# Shaping a minibinder for a Brevundimonas tail assembly chaperone

The target is a putative tail assembly chaperone from Brevundimonas.

Target sequence: MANPMKGEVSFETGGDTYVLAYTINALVTLESKLGVTTSQLGELLGANLSMGNLRTLFWAGLLANHDCTEEQAGNLISDIGIQKAGELIGEALSKAFPEAGKSTARPRPAAAGTGKTS

Starting binder: DEIPLKKEYIETVEYDGEEYTLELEKLNFDEGVYFADFVLTDKDGNEYELQVMVDNGKPFTMFKNSDNVDKVAKRLALEAIKENQ

Predicted complex (target, then binder):
Amino acid sequence: MANPMKGEVSFETGGDTYVLAYTINALVTLESKLGVTTSQLGELLGANLSMGNLRTLFWAGLLANHDCTEEQAGNLISDIGIQKAGELIGEALSKAFPEAGKSTARPRPAAAGTGKTS
Amino acid sequence: DEIPLKKEYIETVEYDGEEYTLELEKLNFDEGVYFADFVLTDKDGNEYELQVMVDNGKPFTMFKNSDNVDKVAKRLALEAIKENQ
């Protein structure tokens, strides 16, 4: 069945299919869970990821189409591997927010920024 | 946990005909994965951030940069991991 919703990325593990998407609701969830504004979320994605942040990112992307906990999302990361999980997150974010997915490193907040990647 | 760096990991890289300085700023280890935070500086002094993750000795990035920048960042990350153990 074709899904008209933009920004979806799918993966399979354990005989099940999962769909990752970063909707506005996912961003609001991330702001609340990570204690960041939307602009600070961009900084996190550039160079400040941790294992916990990565799990929370993956989990928030699953909520658009799945009812799961952060722990369950972490188990999915363990199943597919952190490299695959990171690639899926990056792909889904690039589809949802094309400027975030460009191949240019993010400007540092303490230095001059560019309008291109914000 | 942040891993103290014993030396500077810095290299000049070329992207799209322009010269950039790539320097490893911070190395963290978290639940079996290394997170290497780099600063990329252009000729005008504008600074950009990128991060390389290393899992089981395999480096990767969430977002692609240029092939040359990514290759050098991954190599420096692996070198830093090896030398600061």
């Amino acid at each position: 069945m074709a899904n008209p919703m933009k920004g979806e990325v799918s993966f399979e593990t354990g005989g099940d299919t999962y769909v990752l998407a970063y909707t506005i609701n996912a961003l609001v969830t991330l702001e609340s869970k990570l204690g960041v504004t939307t602009s600070q979320l961009g900084e996190l994605l550039g160079a400040n990821l941790s294992m916990g942040n990565l799990r929370t990112l993956f989990w928030a992307g699953l909520l658009a189409n799945h009812d799961c906990t952060e722990e369950q999302a972490g188990n999915l990361i363990s199943d597919i591997g952190i490299q695959k999980a990171g690639e899926l997150i990056g792909e889904a974010l690039s589809k949802a927010f094309p400027e975030a997915g460009k191949s240019t490193a993010r400007p540092r907040p303490a230095a001059a920024g560019t309008g291109k990647t914000s | 946990d942040e891993i103290p760096l014993k030396k500077e990991y810095i290299e000049t890289v070329e992207y799209d005909g322009e010269e950039y300085t790539l320097e490893l700023e911070k190395l963290n280890f978290d639940e079996g994965v290394y997170f290497a935070d780099f600063v990329l500086t252009d000729k005008d002094g504008n600074e950009y951030e990128l991060q390389v993750m290393v899992d089981n000795g395999k480096p990767f990035t969430m977002f692609k940069n240029s092939d040359n920048v990514d290759k050098v960042a991954k190599r420096l990350a692996l070198e830093a991991i090896k030398e600061n153990q």

All structures and changes in binding here come from computation, not from experiment.

## Binder strand 4 and the loop after strand 5

Problem: Y48, on binder strand 4, rests against the target's loop residues A105, R106 and P107. What happens when Y48F removes its hydroxyl?

Solution: Predicted affinity hardly moves, and the starting design remains the running best. F48 keeps the target's A105 and P107 but leaves R106, which suggests that the hydroxyl adds little.

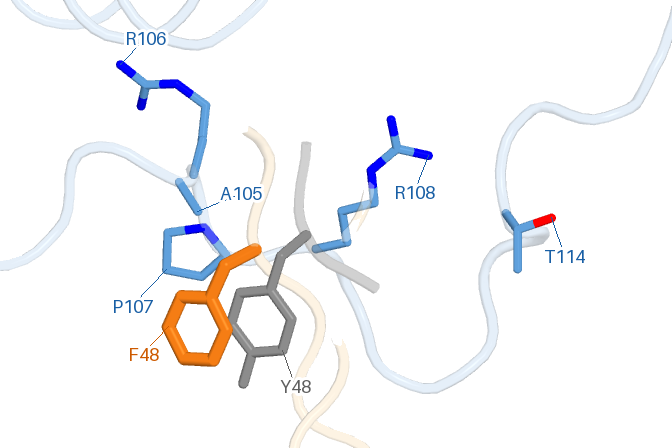
Y48F beside target residues A105 to R108, with the old side chain in gray, the new one in orange and the target in blue. Dashes in these pictures mark polar contacts in a single prediction; a bond that most other predictions lack is treated as absent in the text.

Problem: Next door, the binder's E47 meets the target's R108 through packing, a salt bridge and a hydrogen bond between backbones. How does E47S fare?

Solution: It comes out level in the prediction and is not kept. Serine makes no lasting target contact, and the binder's E25 also loses its salt bridge to R108. These interactions seem to be worth less than they look.

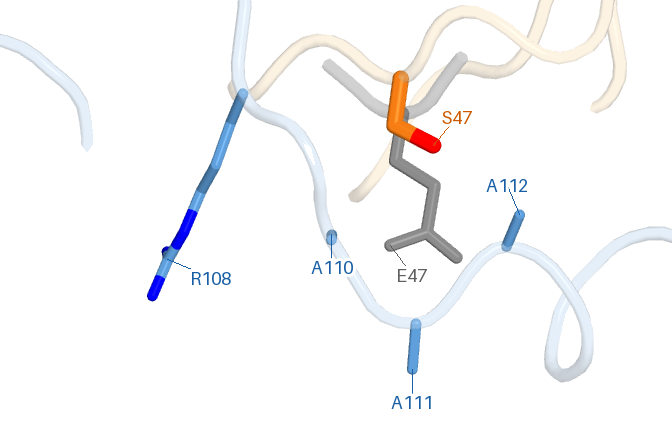
E47S with the target's R108 and A110 to A112.

Problem: M62, in a binder loop, nestles against the target's L49 and the helical G86 and I89. What does M62T do?

Solution: The modelled interaction gets weaker, and the mutation is dropped. No reliable binding arrangement emerges, so new contacts cannot be read. Short, polar threonine probably fails to reach a nonpolar patch that methionine covers.

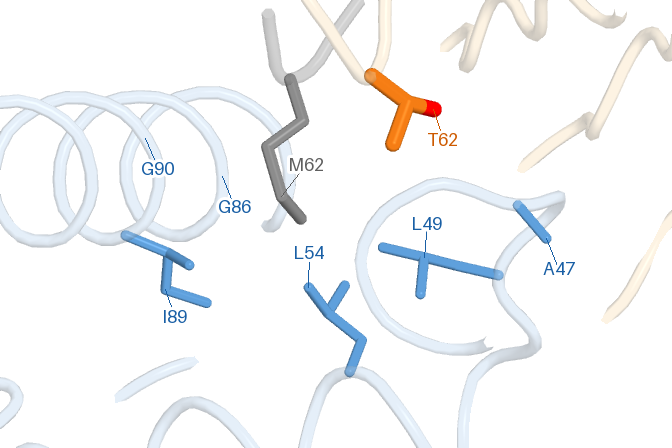
M62T near the target's L49, L54, G86 and I89.

Problem: On strand 4, the binder's E49 touches the target's A47, pairs backbones with R106 and forms a salt bridge with R108. Does shortening it through E49D matter?

Solution: The prediction is about the same, so glutamate stays. Aspartate preserves these contacts and adds the target's G46. Either length of acid apparently fits.

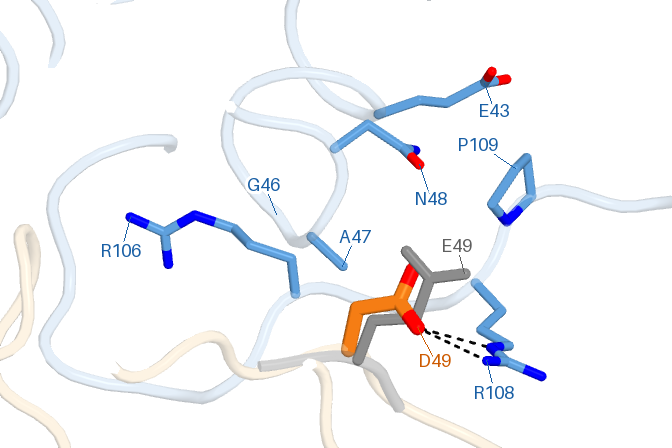
E49D among the target's G46, A47, R106 and R108.

Problem: L50, also on binder strand 4, lies against the target's A105. What follows from L50K?

Solution: Predicted affinity falls, and leucine is retained. The variant cannot be placed with confidence. One plausible reason is that this position needs a nonpolar side chain to seat the strand, whereas lysine's charge prefers water.

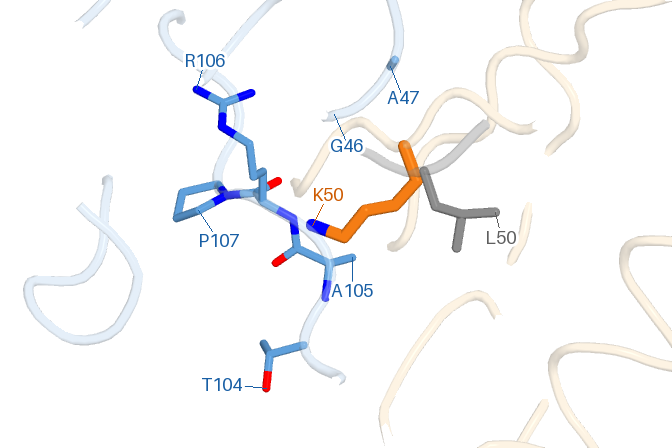
L50K overlaid on the earlier pose, near the target's G46, A47 and A105.

## Across the binder's sheet

Problem: V39, on binder strand 3, only grazes the target's R108. What comes of V39T, similar in shape but polar?

Solution: The step is a draw in the prediction and is set aside. T39 has no stable target contact. The binder's L40 gains the target's P107 and its Y48 gains R108 and P109, while its E25 and E47 lose contacts with R108. The exchanges may cancel.

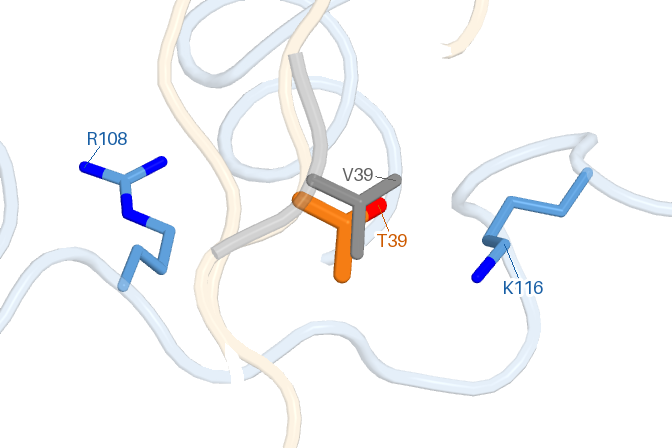
V39T with the target's R108 and K116.

Problem: What if the same valine, at the edge of the target's R108, takes on a bulky ring through V39W?

Solution: Expected affinity is essentially unchanged, and valine stays. Tryptophan lies against the target's R106, R108 and P109, but the binder's E25 and E49 lose their salt bridges to R108. This loop seems to accept different partners with little preference.

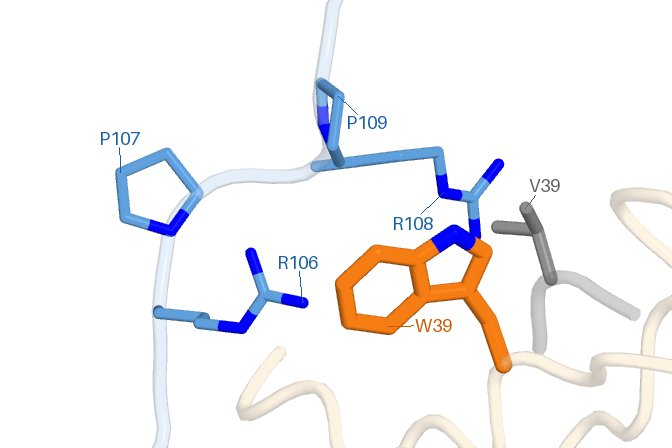
V39W alongside target residues R106 to P109.

Problem: K58, on binder strand 5, brushes Q83 in a target helix. How does K58N compare with the running best?

Solution: It comes out behind in the prediction and is discarded. Its placement is uncertain, and lysine's faint contact does not explain the loss.

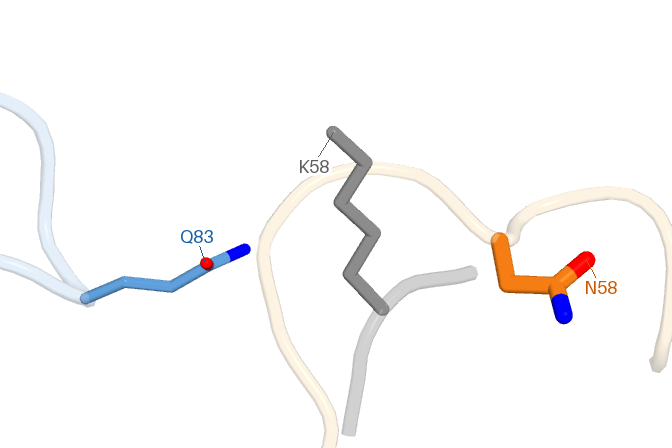
K58N superimposed on the earlier pose, beside the target's Q83.

Problem: E25, on binder strand 2, forms a salt bridge with the target's R108. What is the effect of the shorter acid in E25D?

Solution: The modelled interaction holds steady, and the running best stands. D25 scarcely reaches the arginine, while the binder's D37 picks up the target's A47. Once more the salt bridge looks dispensable.

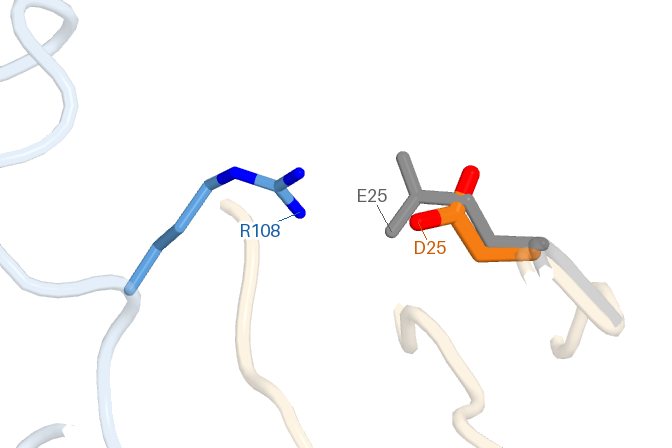
E25D and the target's R108.

Problem: D55, on binder strand 4, leans on the target's helical I82. What does the extra reach of D55E bring?

Solution: No real change in affinity is predicted, so it is not adopted. E55 keeps the packing and hydrogen-bonds to the backbone of the target's I82 and Q83. Elsewhere, packing moves from the target's A47 to N48, and the binder's D30 loses its hydrogen bond to the target's M51, perhaps offsetting the gain.

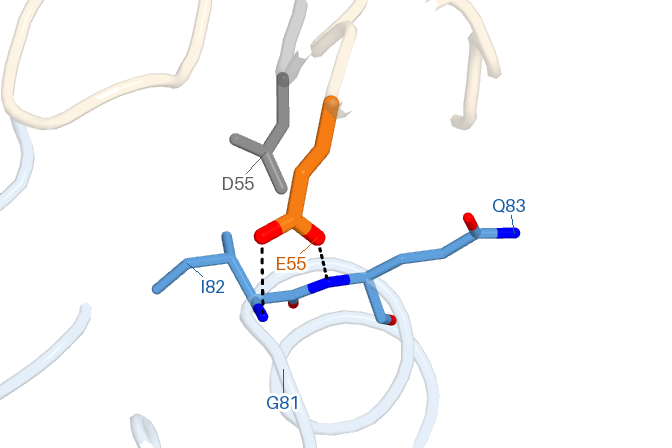
D55E next to the target's G81, I82 and Q83.

Problem: The ring of F60, on binder strand 5, covers the target's I82 and Q83. Where does F60Q leave the design?

Solution: This mutation is expected to reduce affinity and is rejected. The complex has no dependable geometry. Flexible, polar glutamine is probably a poor substitute for a broad nonpolar face against this helix.

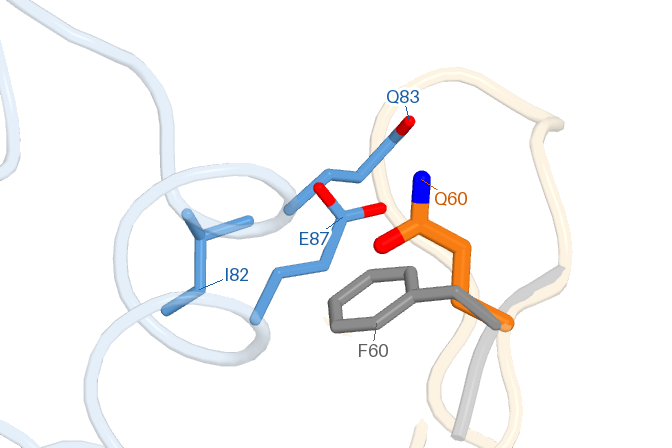
F60Q placed on the earlier pose, with the target's I82, Q83 and E87.

Problem: E47T/F60A alters both the strand 4 glutamate that meets the target's R108 and the strand 5 ring on its I82 and Q83. How does the pair do?

Solution: Predicted affinity drops, and neither mutation is kept. The binding arrangement is again unresolved. Losing the ring is the likelier cause, given E47S and F60Q, although this step does not separate the two mutations.

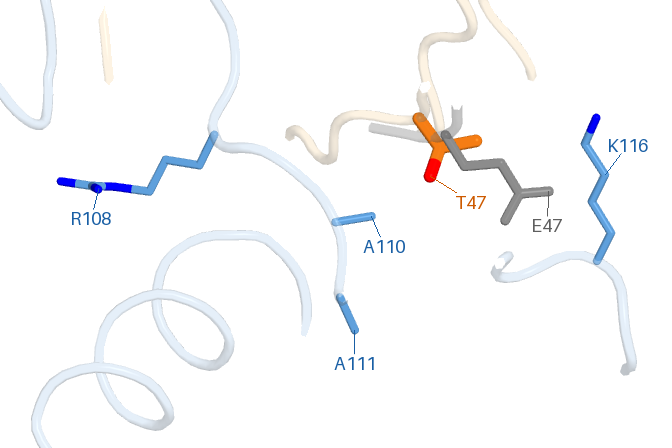
E47T near the target's R108, A110 and A111.

## Strand 4 between the target's loops

Problem: Q51, on binder strand 4, touches the target's A47 and L49 and hydrogen-bonds to the backbone of that leucine. What should we expect of Q51P?

Solution: Predicted affinity rises, and this becomes the running best. Proline gives up the hydrogen bond and sits against the target's G46 and L49. The binder's K26 now hydrogen-bonds to the target's N48, its F35 reaches the target's L54, and its D37 replaces its E49 against the target's A47. Proline often disrupts strands because it lacks a backbone NH, but here its compact ring may let the surrounding sheet fit more closely.

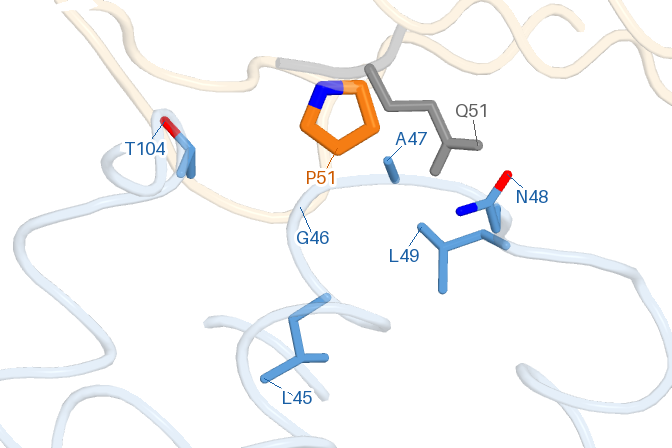
Q51P beside target residues L45 to L49.

Problem: On strand 4 of this new running best, Y48 touches the target's A105 to P107, while E49 touches its G46 and R108 and pairs backbones with its R106. What does Y48R/E49M do?

Solution: The modelled interaction gets stronger, and both mutations are carried forward. R48 touches only the target's A105, while M49 lies against its G46 and R106 and pairs backbones with its T104. The binder's E25 and E47 switch from the target's R108 to R106. The loop appears to slide two residues along the strand, possibly into a better fit, but neither mutation can be credited alone.

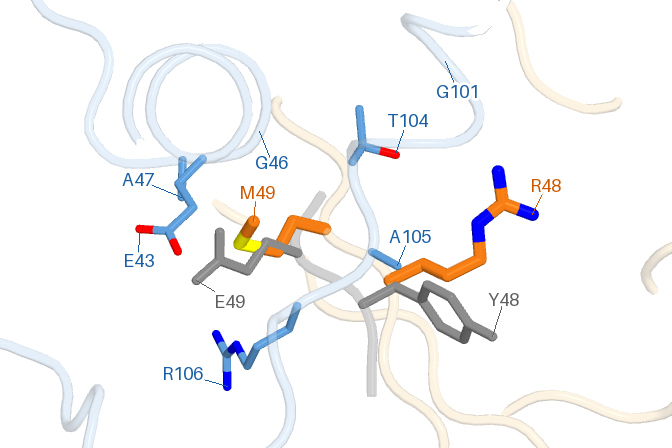
Y48R/E49M with the target's G46 and T104 to R106.

## Around the target's M51

Problem: F35, on binder strand 3, spans the target's L49, S50, M51 and L54, and N46, on binder strand 4, just skims its R108. What is the result of F35M/N46D?

Solution: The pair falls behind in the prediction and is left out. M35 retains only the target's L49 and S50. The binder's P51 and M62 also lose the target's L49, and its D55 loses the target's I82. Removing the ring plausibly loosens this nonpolar cluster, though the new charge at binder position 46 may contribute.

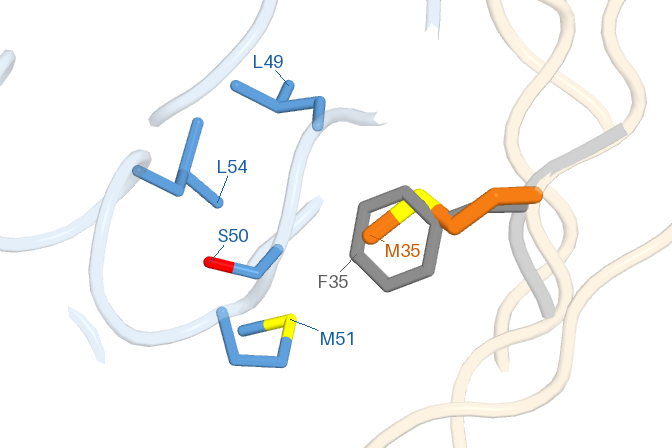
F35M among the target's L49, S50, M51 and L54.

Problem: D30, on binder strand 2, rests on the target's M51 and hydrogen-bonds to its backbone. What happens when D30R reverses the charge?

Solution: Predicted affinity falls sharply, so aspartate stays. No trustworthy placement is found. The target's M51 lies at the start of a helix, where exposed backbone NH groups favor an acceptor such as aspartate. Arginine, a long and positive donor, probably cannot fill that role.

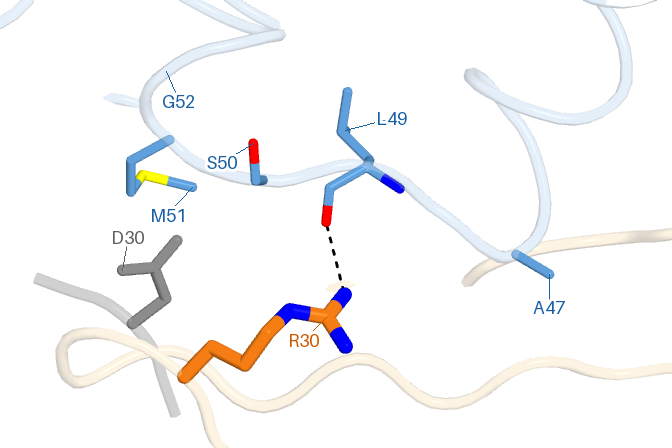
D30R near target residues L49 to G52.

## The binder's strands and helix

Problem: In the running best, L50 on binder strand 4 has only a glancing contact with the target's G46. How does L50F turn out?

Solution: It is expected to enhance affinity and joins the running best. F50 forms a backbone hydrogen bond with the target's G46. The binder's E47 and M49 lose their backbone pairing with the target's R106 and T104, and its M53 leaves the target's L49. Since the new bond uses main-chain atoms, the ring probably helps indirectly by positioning the strand. A nonpolar preference would also fit the earlier result with lysine.

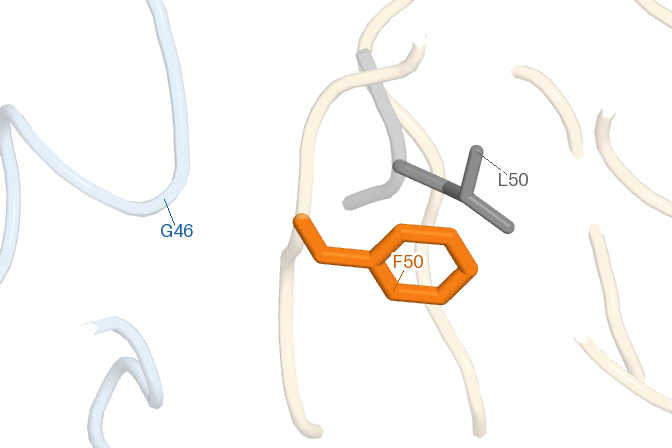
L50F and the target's G46.

Problem: K26, on binder strand 2, hydrogen-bonds to the target's N48, and E47, on binder strand 4, lies against its R106 and bonds to that backbone. What does K26R/E47R change?

Solution: Computed affinity stays about where it was, and the pair is not retained. R26 keeps the hydrogen bond, but R47 only brushes the target's P107, and the binder shifts. Its Y15 and D16 engage the target's R106 and its Y20 meets P107, while its E25 loses R106 and its F63 loses the target's A100 and G101. One set of loop contacts seems to substitute for another.

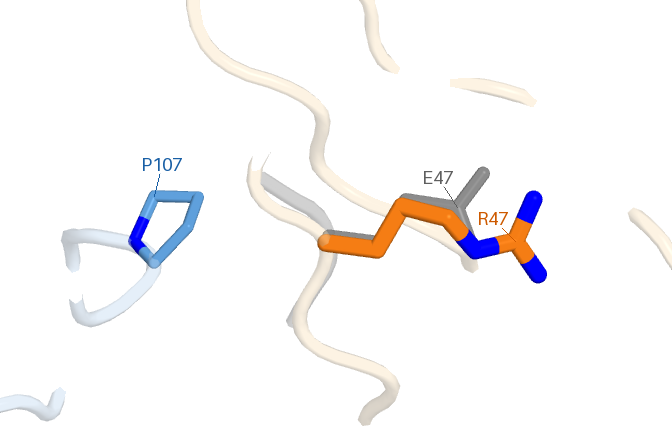
E47R beside the target's P107, with the old binder overlaid on the new pose.

Problem: E79, on the binder's helix, has no persistent contact with the target. Does the charge reversal E79K register?

Solution: The prediction is effectively a tie, leaving the running best in place. Lysine makes no lasting contact either, presumably because it sits too far from the interface.

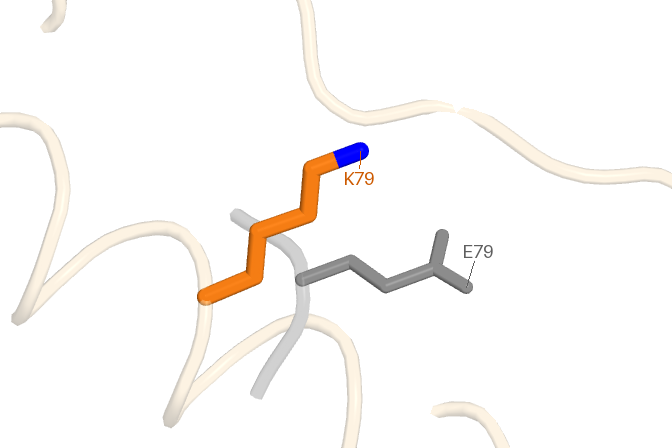
E79K, with no target residue near enough to be drawn.

## The whole interface

The best design overall carries Y48R/E49M/L50F/Q51P. It comes out far ahead of the start in the prediction, with a confidently modelled interface.

Final binder: DEIPLKKEYIETVEYDGEEYTLELEKLNFDEGVYFADFVLTDKDGNERMFPVMVDNGKPFTMFKNSDNVDKVAKRLALEAIKENQ

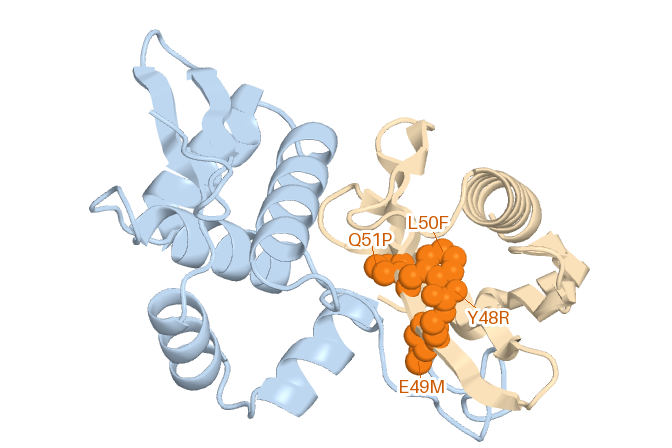
The final complex, with the target in pale blue, the binder in pale orange and the side chains that differ from the start as orange spheres.

The predictions favor nonpolar coverage of two target regions. Around the target's L49 to L54, the binder offers V33 and an aromatic F35, with the short acid D30 bonding to the backbone of the target's M51. Along the target's helix from I82 to L93, it offers an aromatic F60 and a long, nonpolar M62, flanked by D55 and the untested F63.

Near the target's G46, the predictions favor phenylalanine at binder position 50 and proline at 51, with arginine and methionine as a pair at 48 and 49. The binder's K26 and D37 supply hydrogen bonds to the target's N48. Salt bridges to the target's R106 and R108 appear more negotiable, coming and going with little predicted effect.

The models argue most strongly against arginine at binder position 30. They also disfavor lysine at 50, threonine at 62, losing the ring at 60 and probably at 35, and, for reasons the contacts leave open, asparagine at 58.